Designing a nanobody against a FeoA-like domain

An aspartate sits on a helix at this site, between a leucine and a methionine, with a tyrosine-bearing strand nearby. The target is a ferrous iron transporter FeoA-like domain-containing protein from Bacillota.

Target sequence: MKTLEQLNIGDKMIVKNLSKESTVRRRLLDMGITPGVSLEVTGKAPFGDPIEILVRGYKLSLRKNEAESVMGE

Starting nanobody: QVQLQESGGGLVQPGGSLRLSCAASGSVSSIFLMGWYRQAPGKQREQVATINRRGTPIYADSVKGRFTISRDNAKNTVYLQMNSLKPEDTAVYYCNALSLIGEDSVDESWGQGTQVTVSS

Structure prediction before any mutation:
């Protein structure tokens, strides 16, 4: 089980769990990052923040703490 | 549990406009994300626009500046205003909705699709 933050560019993940912290979880769900969804890391800015992903056919830019809150395989 | 009905498709000339509607019914209070996807013959279904319950949209790069998604929460309906239409926009447009079922369960619903054809 890895966090999204731990992935390298080109890596894929199937989301299993989200952080139980309610504010971060709501933001992730509202962006379409849900248990069961697949995603791919498509970019990382200098210092690893933000992290760009492809999910549900669209690109999102995530802060490092948001990416640390997404767990999967 | 959620049913989606699209309308508003049709035939239009390049440069023209169309407005698509998607009405949701059933267990609509659990919907947290709605949007539009499209599929042209021989191509994979691709995202066009999504909108969350706070009204924040996400657009595909190919439609930014030309398409606008909006949501009427009282009617549980999303709209796609499509301006400056191009032949490349020709596709079947599908409405999509994501619903929470419990804390970590998400259900996904699709409409039957509405044809948009952009041709001279």
């Amino acid at each position: 089980m890895k966090t999204l933050e731990q992935l390298n560019i080109g890596d894929k993940m199937i989301v299993k769990n989200l952080s139980k912290e309610s504010t971060v979880r709501r933001r992730l769900l509202d962006m379409g990052i849900t248990p069961g969804v697949s995603l791919e890391v498509t970019g990382k800015a200098p210092f690893g923040d933000p992290i760009e992903i492809l999910v549900r056919g669209y690109k999102l830019s995530l802060r490092k703490n948001e990416a640390e809150s997404v767990m999967g395989e | 549990q959620v049913q989606l009905q699209e309308s508003g498709g049709g035939l239009v000339q390049p440069g023209g406009s169309l407005r698509l509607s998607c009405a949701a019914s059933g267990s609509v209070s659990s919907i947290f994300l709605m949007g539009w996807y499209r599929q042209a013959p021989g191509k994979q279904r691709e995202q066009v626009a999504t909108i969350n319950r706070r009204g924040t949209p996400i657009y595909a790069d190919s439609v930014k500046g030309r398409f606008t998604i909006s949501r009427d929460n009282a009617k549980n309906t999303v709209y796609l205003q499509m301006n400056s239409l191009k032949p490349e926009d020709t596709a079947v447009y599908y409405c999509n909705a994501l619903s929470l079922i419990g804390e970590d369960s998400v259900d996904e619903s699709w409409g039957q699709g509405t044809q948009v054809t952009v041709s001279s």

All structures and binding changes here come from a prediction model, with nothing measured at the bench. Numbering is sequential along each chain, with no antibody scheme applied.

At the start, binder F32 (CDR1) and L100 (CDR3) lie against target L29, while CDR2 meets target D30 and Y58. Each variant is built from the incumbent, the best design so far, and compared with it. Mutations are always in the binder.

1. What comes of L33->M in CDR1 together with I58->F in CDR2? Binder L33 only grazes target D30, G32 and Y58, while I58 rests on target Y58. The pair is computed to be favorable, and the variant becomes the incumbent. M33 packs against target M31 and G32, F58 spans target M31, Y58 and L60, and binder N52 gains a hydrogen bond to the target D30 backbone, although binder E108 loses its salt bridge to target R56. Fuller coverage of a nonpolar patch probably helps, but the credit cannot be divided between the mutations.

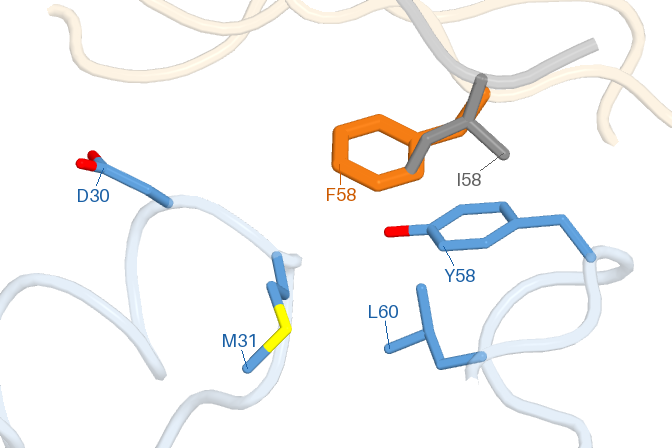
Binder I58->F beside target D30, M31, Y58 and L60, with the old side chain gray, the new one orange and target residues blue. The close-ups each come from a single predicted structure, whose polar contacts are dashed; the text goes by what most predictions agree on, which may be fewer bonds.

2. How does F58->P fare? The CDR2 phenylalanine covers target M31, Y58 and L60. This variant is far less likely to bind, by the model, which cannot place it with confidence. Proline lacks the ring's reach and may also distort the backbone.

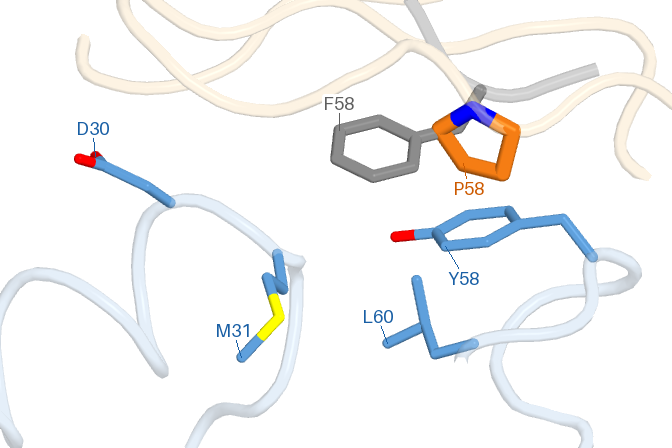
Binder F58->P, laid onto the incumbent's pose, with target D30, M31, Y58 and L60.

3. What about F58->W with L100->Y? Binder F58 sits on target M31, Y58 and L60, and L100 touches target L29. Together they are expected to hurt badly. The pose shifts: W58 hydrogen-bonds to target E52 and lies on K59 and L60, while Y100 touches target L29 and T34 and bonds to the L29 backbone. The added bulk may push the binder out of position, at a cost that new hydrogen bonds do not repay.

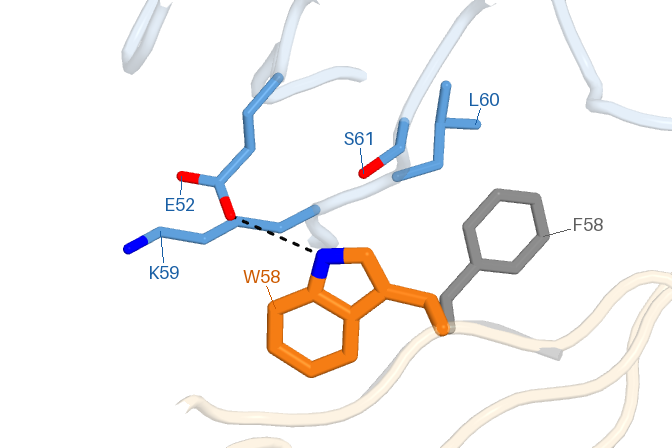
Binder F58->W with target E52, K59, L60 and S61, the old binder laid onto the new pose.

4. What follows from N52->Y and F58->I, both in CDR2? Binder N52 leans on target D30 and hydrogen-bonds to its backbone, and F58 covers the patch around target M31. The pair is expected to reduce affinity sharply, and no reliable pose emerges. Tyrosine may be too large to reproduce the asparagine's bond, while returning to isoleucine probably gives up coverage.

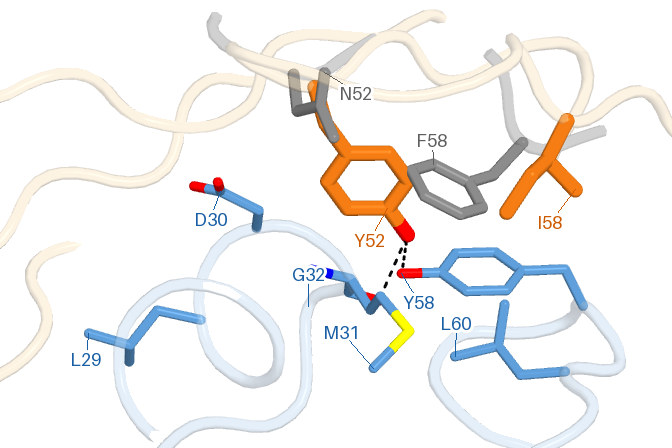
Binder N52->Y and F58->I with target L29, D30, M31, G32, Y58 and L60.

5. How does the model treat M33->A with F58->Q? Both old residues touch target M31, with M33 also on target G32 and F58 on target Y58 and L60. The result is computed to be strongly unfavorable, with no dependable placement. Shortening one side chain and making the other polar plausibly strips the nonpolar cover from target M31.

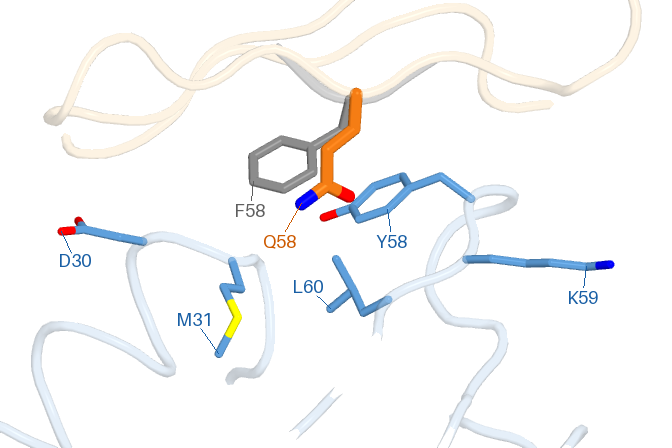
Binder F58->Q, laid onto the incumbent's pose, with target D30, M31, Y58, K59 and L60.

6. What do Y59->F in CDR2 and L100->F in CDR3 bring? Binder Y59 just brushes target Y58, and L100 rests on target L29. This variant is less likely to bind, by the model. Both new rings keep those contacts, but binder F32 leaves target L29, M33 leaves target G32, and E103 loses a backbone hydrogen bond to target R25. A ring at 100 may crowd its neighbors, though it is not tested alone.

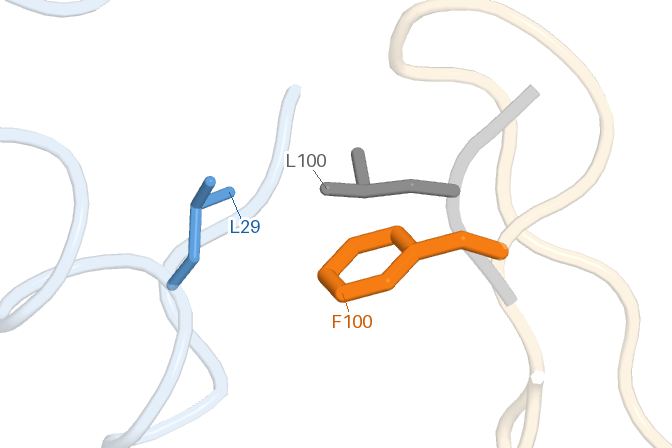
Binder L100->F next to target L29.

7. What is the effect of F58->K? The ring being replaced lies across target M31, Y58 and L60. The mutation is expected to hurt severely, and the model settles on no convincing complex. Lysine is long enough, but it offers no flat face and brings a charge to a largely nonpolar patch, which may explain the loss.

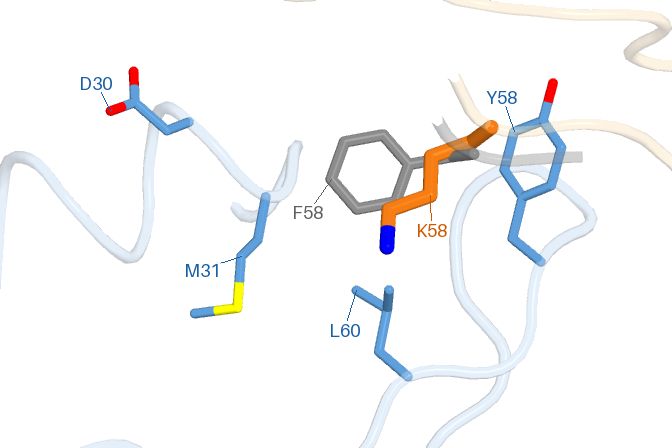
Binder F58->K with target D30, M31, Y58 and L60.

8. What happens with M33->Y alone? This CDR1 methionine nestles against target M31 and G32. The change is computed to be highly unfavorable and leaves the pose uncertain. A rigid ring probably cannot follow the surface as a slim, flexible chain does.

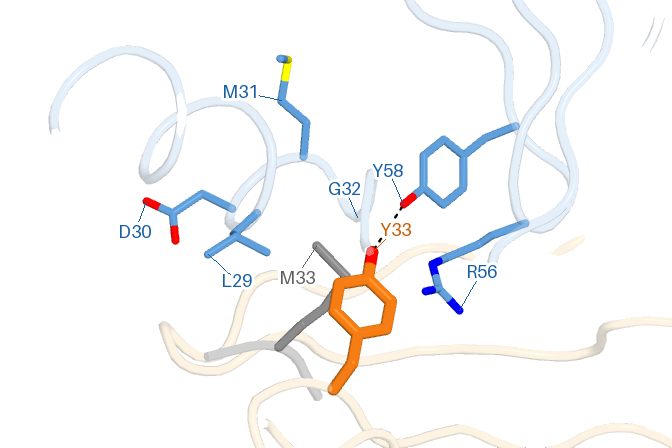
Binder M33->Y among target L29, D30, M31, G32, R56 and Y58.

9. Where do T50->I and N52->S in CDR2 lead? Binder T50 hardly meets target Y58, whereas N52 bonds to the target D30 backbone. A large drop in affinity is expected, and no trustworthy pose results. Serine may be too short to make that bond, but isoleucine at 50 could also contribute.

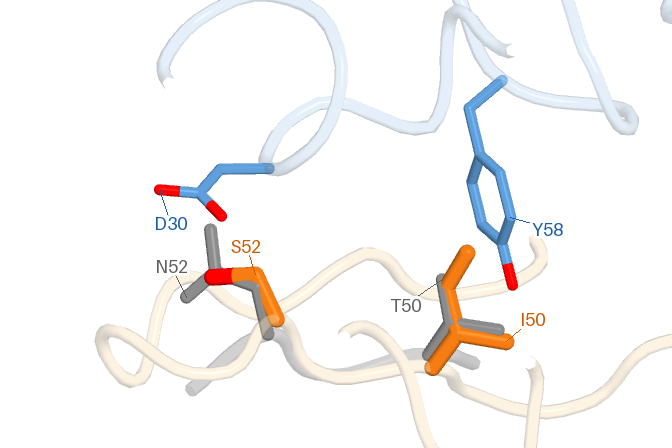
Binder N52->S and T50->I with target D30 and Y58.

10. What does a charge reversal in CDR3, D104->R, do? The aspartate makes only glancing contact with target R25 and P35. The mutation is computed to be unfavorable. R104 ends up near target K20, and repulsion between these positive charges is a likely cause. Binder E108 regains its salt bridge to target R56, without offsetting the loss.

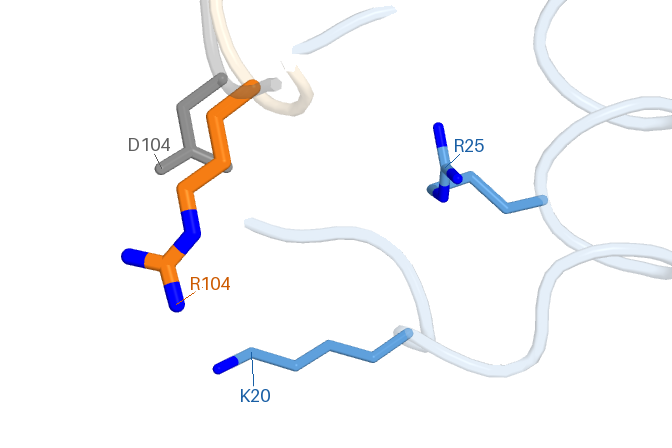
Binder D104->R with target K20 and R25.

11. How does M33->W compare with the incumbent? Again the methionine's partners are target M31 and G32. By the model, the variant is much less likely to bind, and its placement is unreliable. As with tyrosine, the space seems too tight for an aromatic ring.

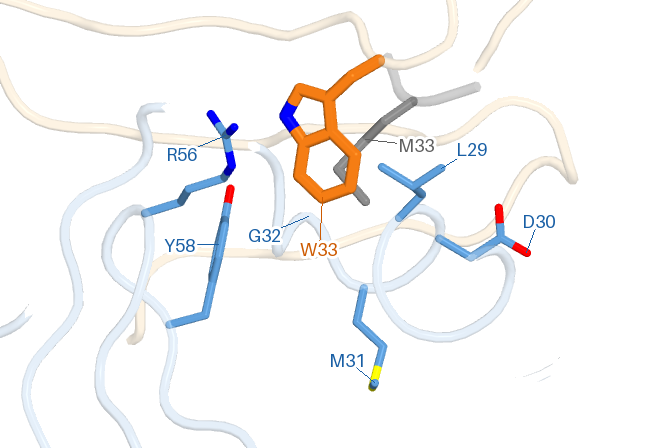
Binder M33->W among target L29, D30, M31, G32, R56 and Y58.

12. What about F32->L in CDR1? The phenylalanine contacts target L29 and T34. The mutation is expected to enhance affinity, and this variant takes over as the incumbent, keeping M33 and F58. L32 holds on to target L29 but lets go of T34, while framework Q47 of the binder gains contact with target G57. The smaller side chain may let the binder settle more comfortably, though the contacts do not clearly explain the gain.

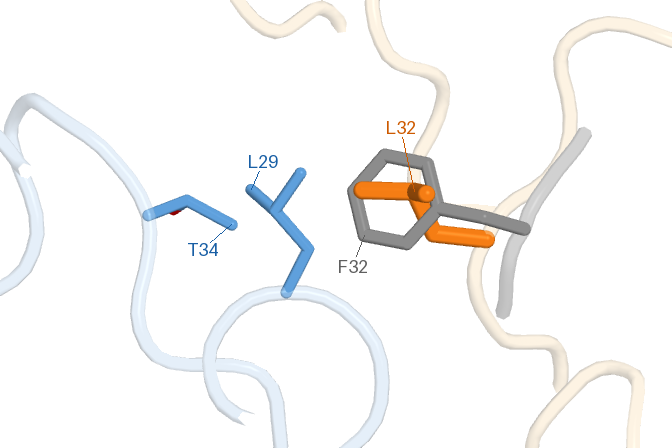
Binder F32->L with target L29 and T34.

13. What results from M33->L with F58->L? Binder M33 lies on target M31 and G32, and F58 on target M31, Y58 and L60. The combination is computed to be very unfavorable, with no well-defined pose. Both replacements are hydrophobic, so shape and reach appear to matter as well as greasiness.

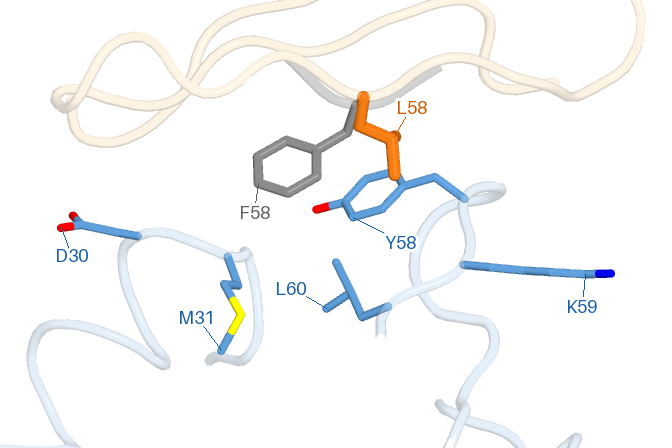
Binder F58->L, laid onto the incumbent's pose, with target D30, M31, Y58, K59 and L60.

14. How do M33->I and N52->H fare together? The methionine touches target M31 and G32, and the asparagine bonds to the target D30 backbone. They are expected to hurt greatly, and the model finds no arrangement it trusts. Branching at 33 or a ring at 52 could each spoil the close fit along the helix.

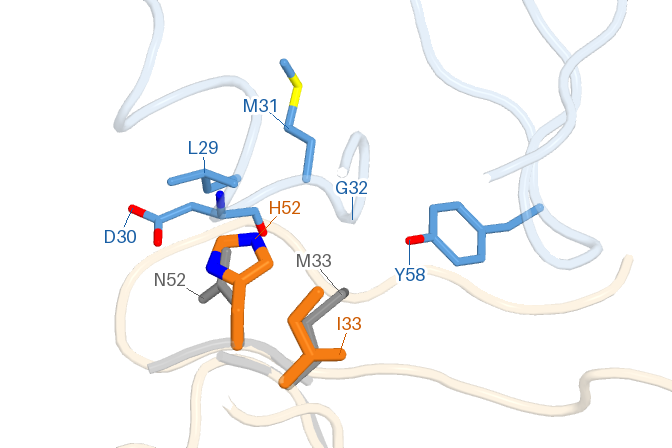
Binder M33->I and N52->H, laid onto the incumbent's pose, with target L29, D30, M31, G32 and Y58.

15. What does Y59->D do? This CDR2 tyrosine only skims target Y58. The mutation is computed to be about neutral, so the incumbent stays. Aspartate makes the same marginal contact, suggesting that this side chain contributes little to the interface.

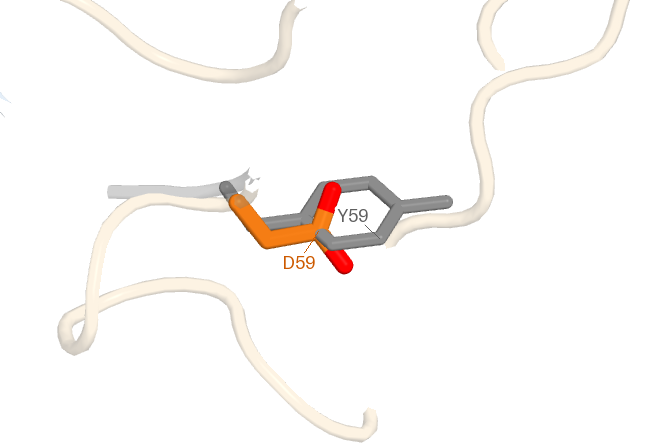
Binder Y59->D, with no target residue close enough to draw.

16. And E108->A in CDR3? In the incumbent, this glutamate scarcely reaches target R56. Affinity is expected to stay much the same, and the mutation is not kept. Alanine makes no lasting contact, so the salt bridge seen in the starting design looks dispensable.

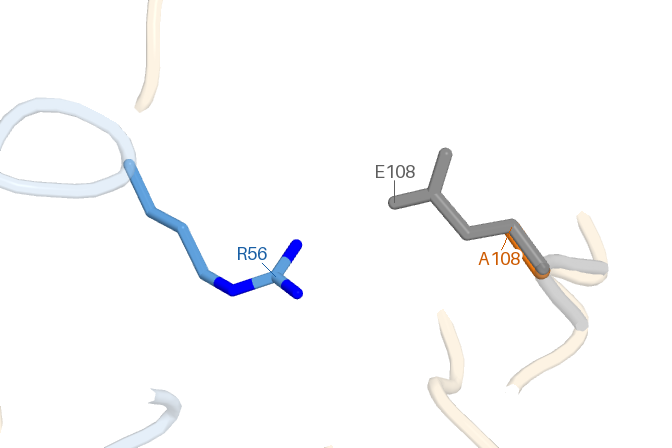
Binder E108->A near target R56.

17. What follows from R54->T and F58->G in CDR2? Binder R54 forms a salt bridge with target D30, and F58 covers target M31, Y58 and L60. This variant is far less likely to bind, by the model. The pose moves, with T54 against target D30 and M31, G58 barely reaching target G57 and Y58, and binder M33 displaced toward target R56. Losing both the charge pair and the ring probably removes what holds CDR2 in place.

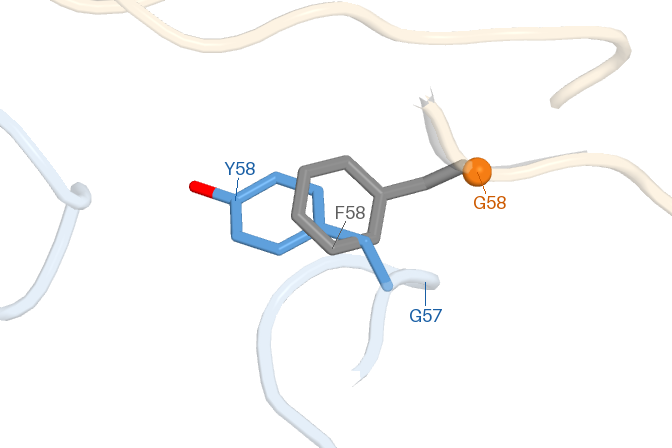
Binder F58->G with target G57 and Y58, the old binder laid onto the new pose.

18. What comes of R53->N in CDR2 with L98->D in CDR3? Binder R53 pairs with target D30 while sitting near the like-charged target R26, and L98 rests against target R56. The pair is expected to reduce affinity. D98 forms a salt bridge with target R56, but N53 hardly touches target D30. Binder M33 also loses target M31, V106 loses target T34, and D61 loses its salt bridge to target K59. The new charge pair and fresh contacts from binder D104 apparently fail to cover these losses.

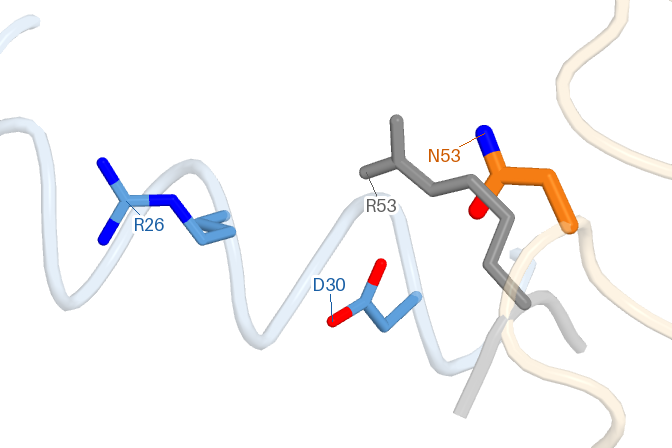
Binder R53->N with target R26 and D30.

19. How does F58->R with V106->I turn out? Binder F58 spans target M31, Y58 and L60, and V106 in CDR3 touches target T34. The outcome is computed to be strongly unfavorable. I106 reaches target T34 and P35, and R58 still lies on target Y58 and L60, but neither R58 nor binder M33 packs against target M31. Uncovering that methionine is a plausible cause, though the two mutations are not separated.

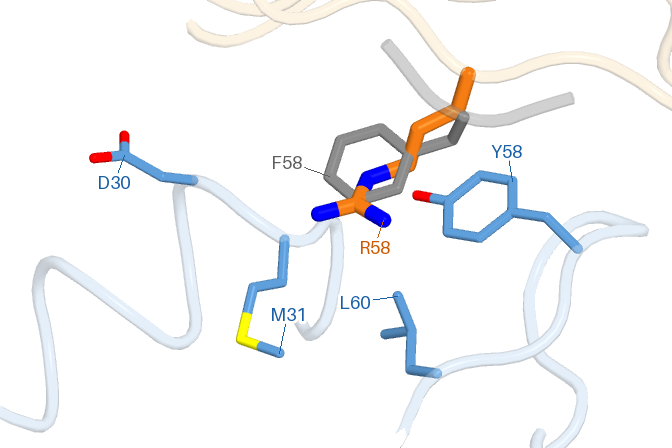
Binder F58->R with target D30, M31, Y58 and L60.

The best design overall is variant 12, carrying F32->L, L33->M and I58->F. It is far more likely to bind than the starting nanobody, by the model, and its interface is predicted with confidence.

Final nanobody: QVQLQESGGGLVQPGGSLRLSCAASGSVSSILMMGWYRQAPGKQREQVATINRRGTPFYADSVKGRFTISRDNAKNTVYLQMNSLKPEDTAVYYCNALSLIGEDSVDESWGQGTQVTVSS

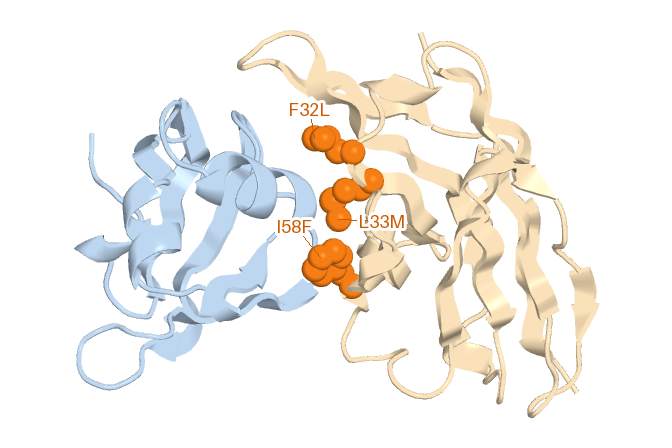
The final complex, with the target pale blue, the binder pale orange and side chains that differ from the start as orange spheres.

What does this target want from a binder? Above all, the predictions favor close nonpolar coverage of target M31: a flexible methionine at binder 33 that also meets target G32, and a phenylalanine at binder 58 that extends over target Y58 and L60. Every variant that replaces either is computed to be much worse, though many carry a second mutation. Against target L29, leucine is favored over phenylalanine at binder 32, and more tentatively over aromatic residues at 100.

Around target D30, the predictions favor keeping binder N52 for its bond to the backbone and R53 and R54 for their salt bridges, although these are only changed in pairs with other positions. At the rim, binder D104 pairs with target R25 in the final model, while binder 59 and 108 tolerate the substitutions tried. The predictions argue against rings at binder 33, proline or positive charge at 58, and arginine at 104, near target K20 and R25.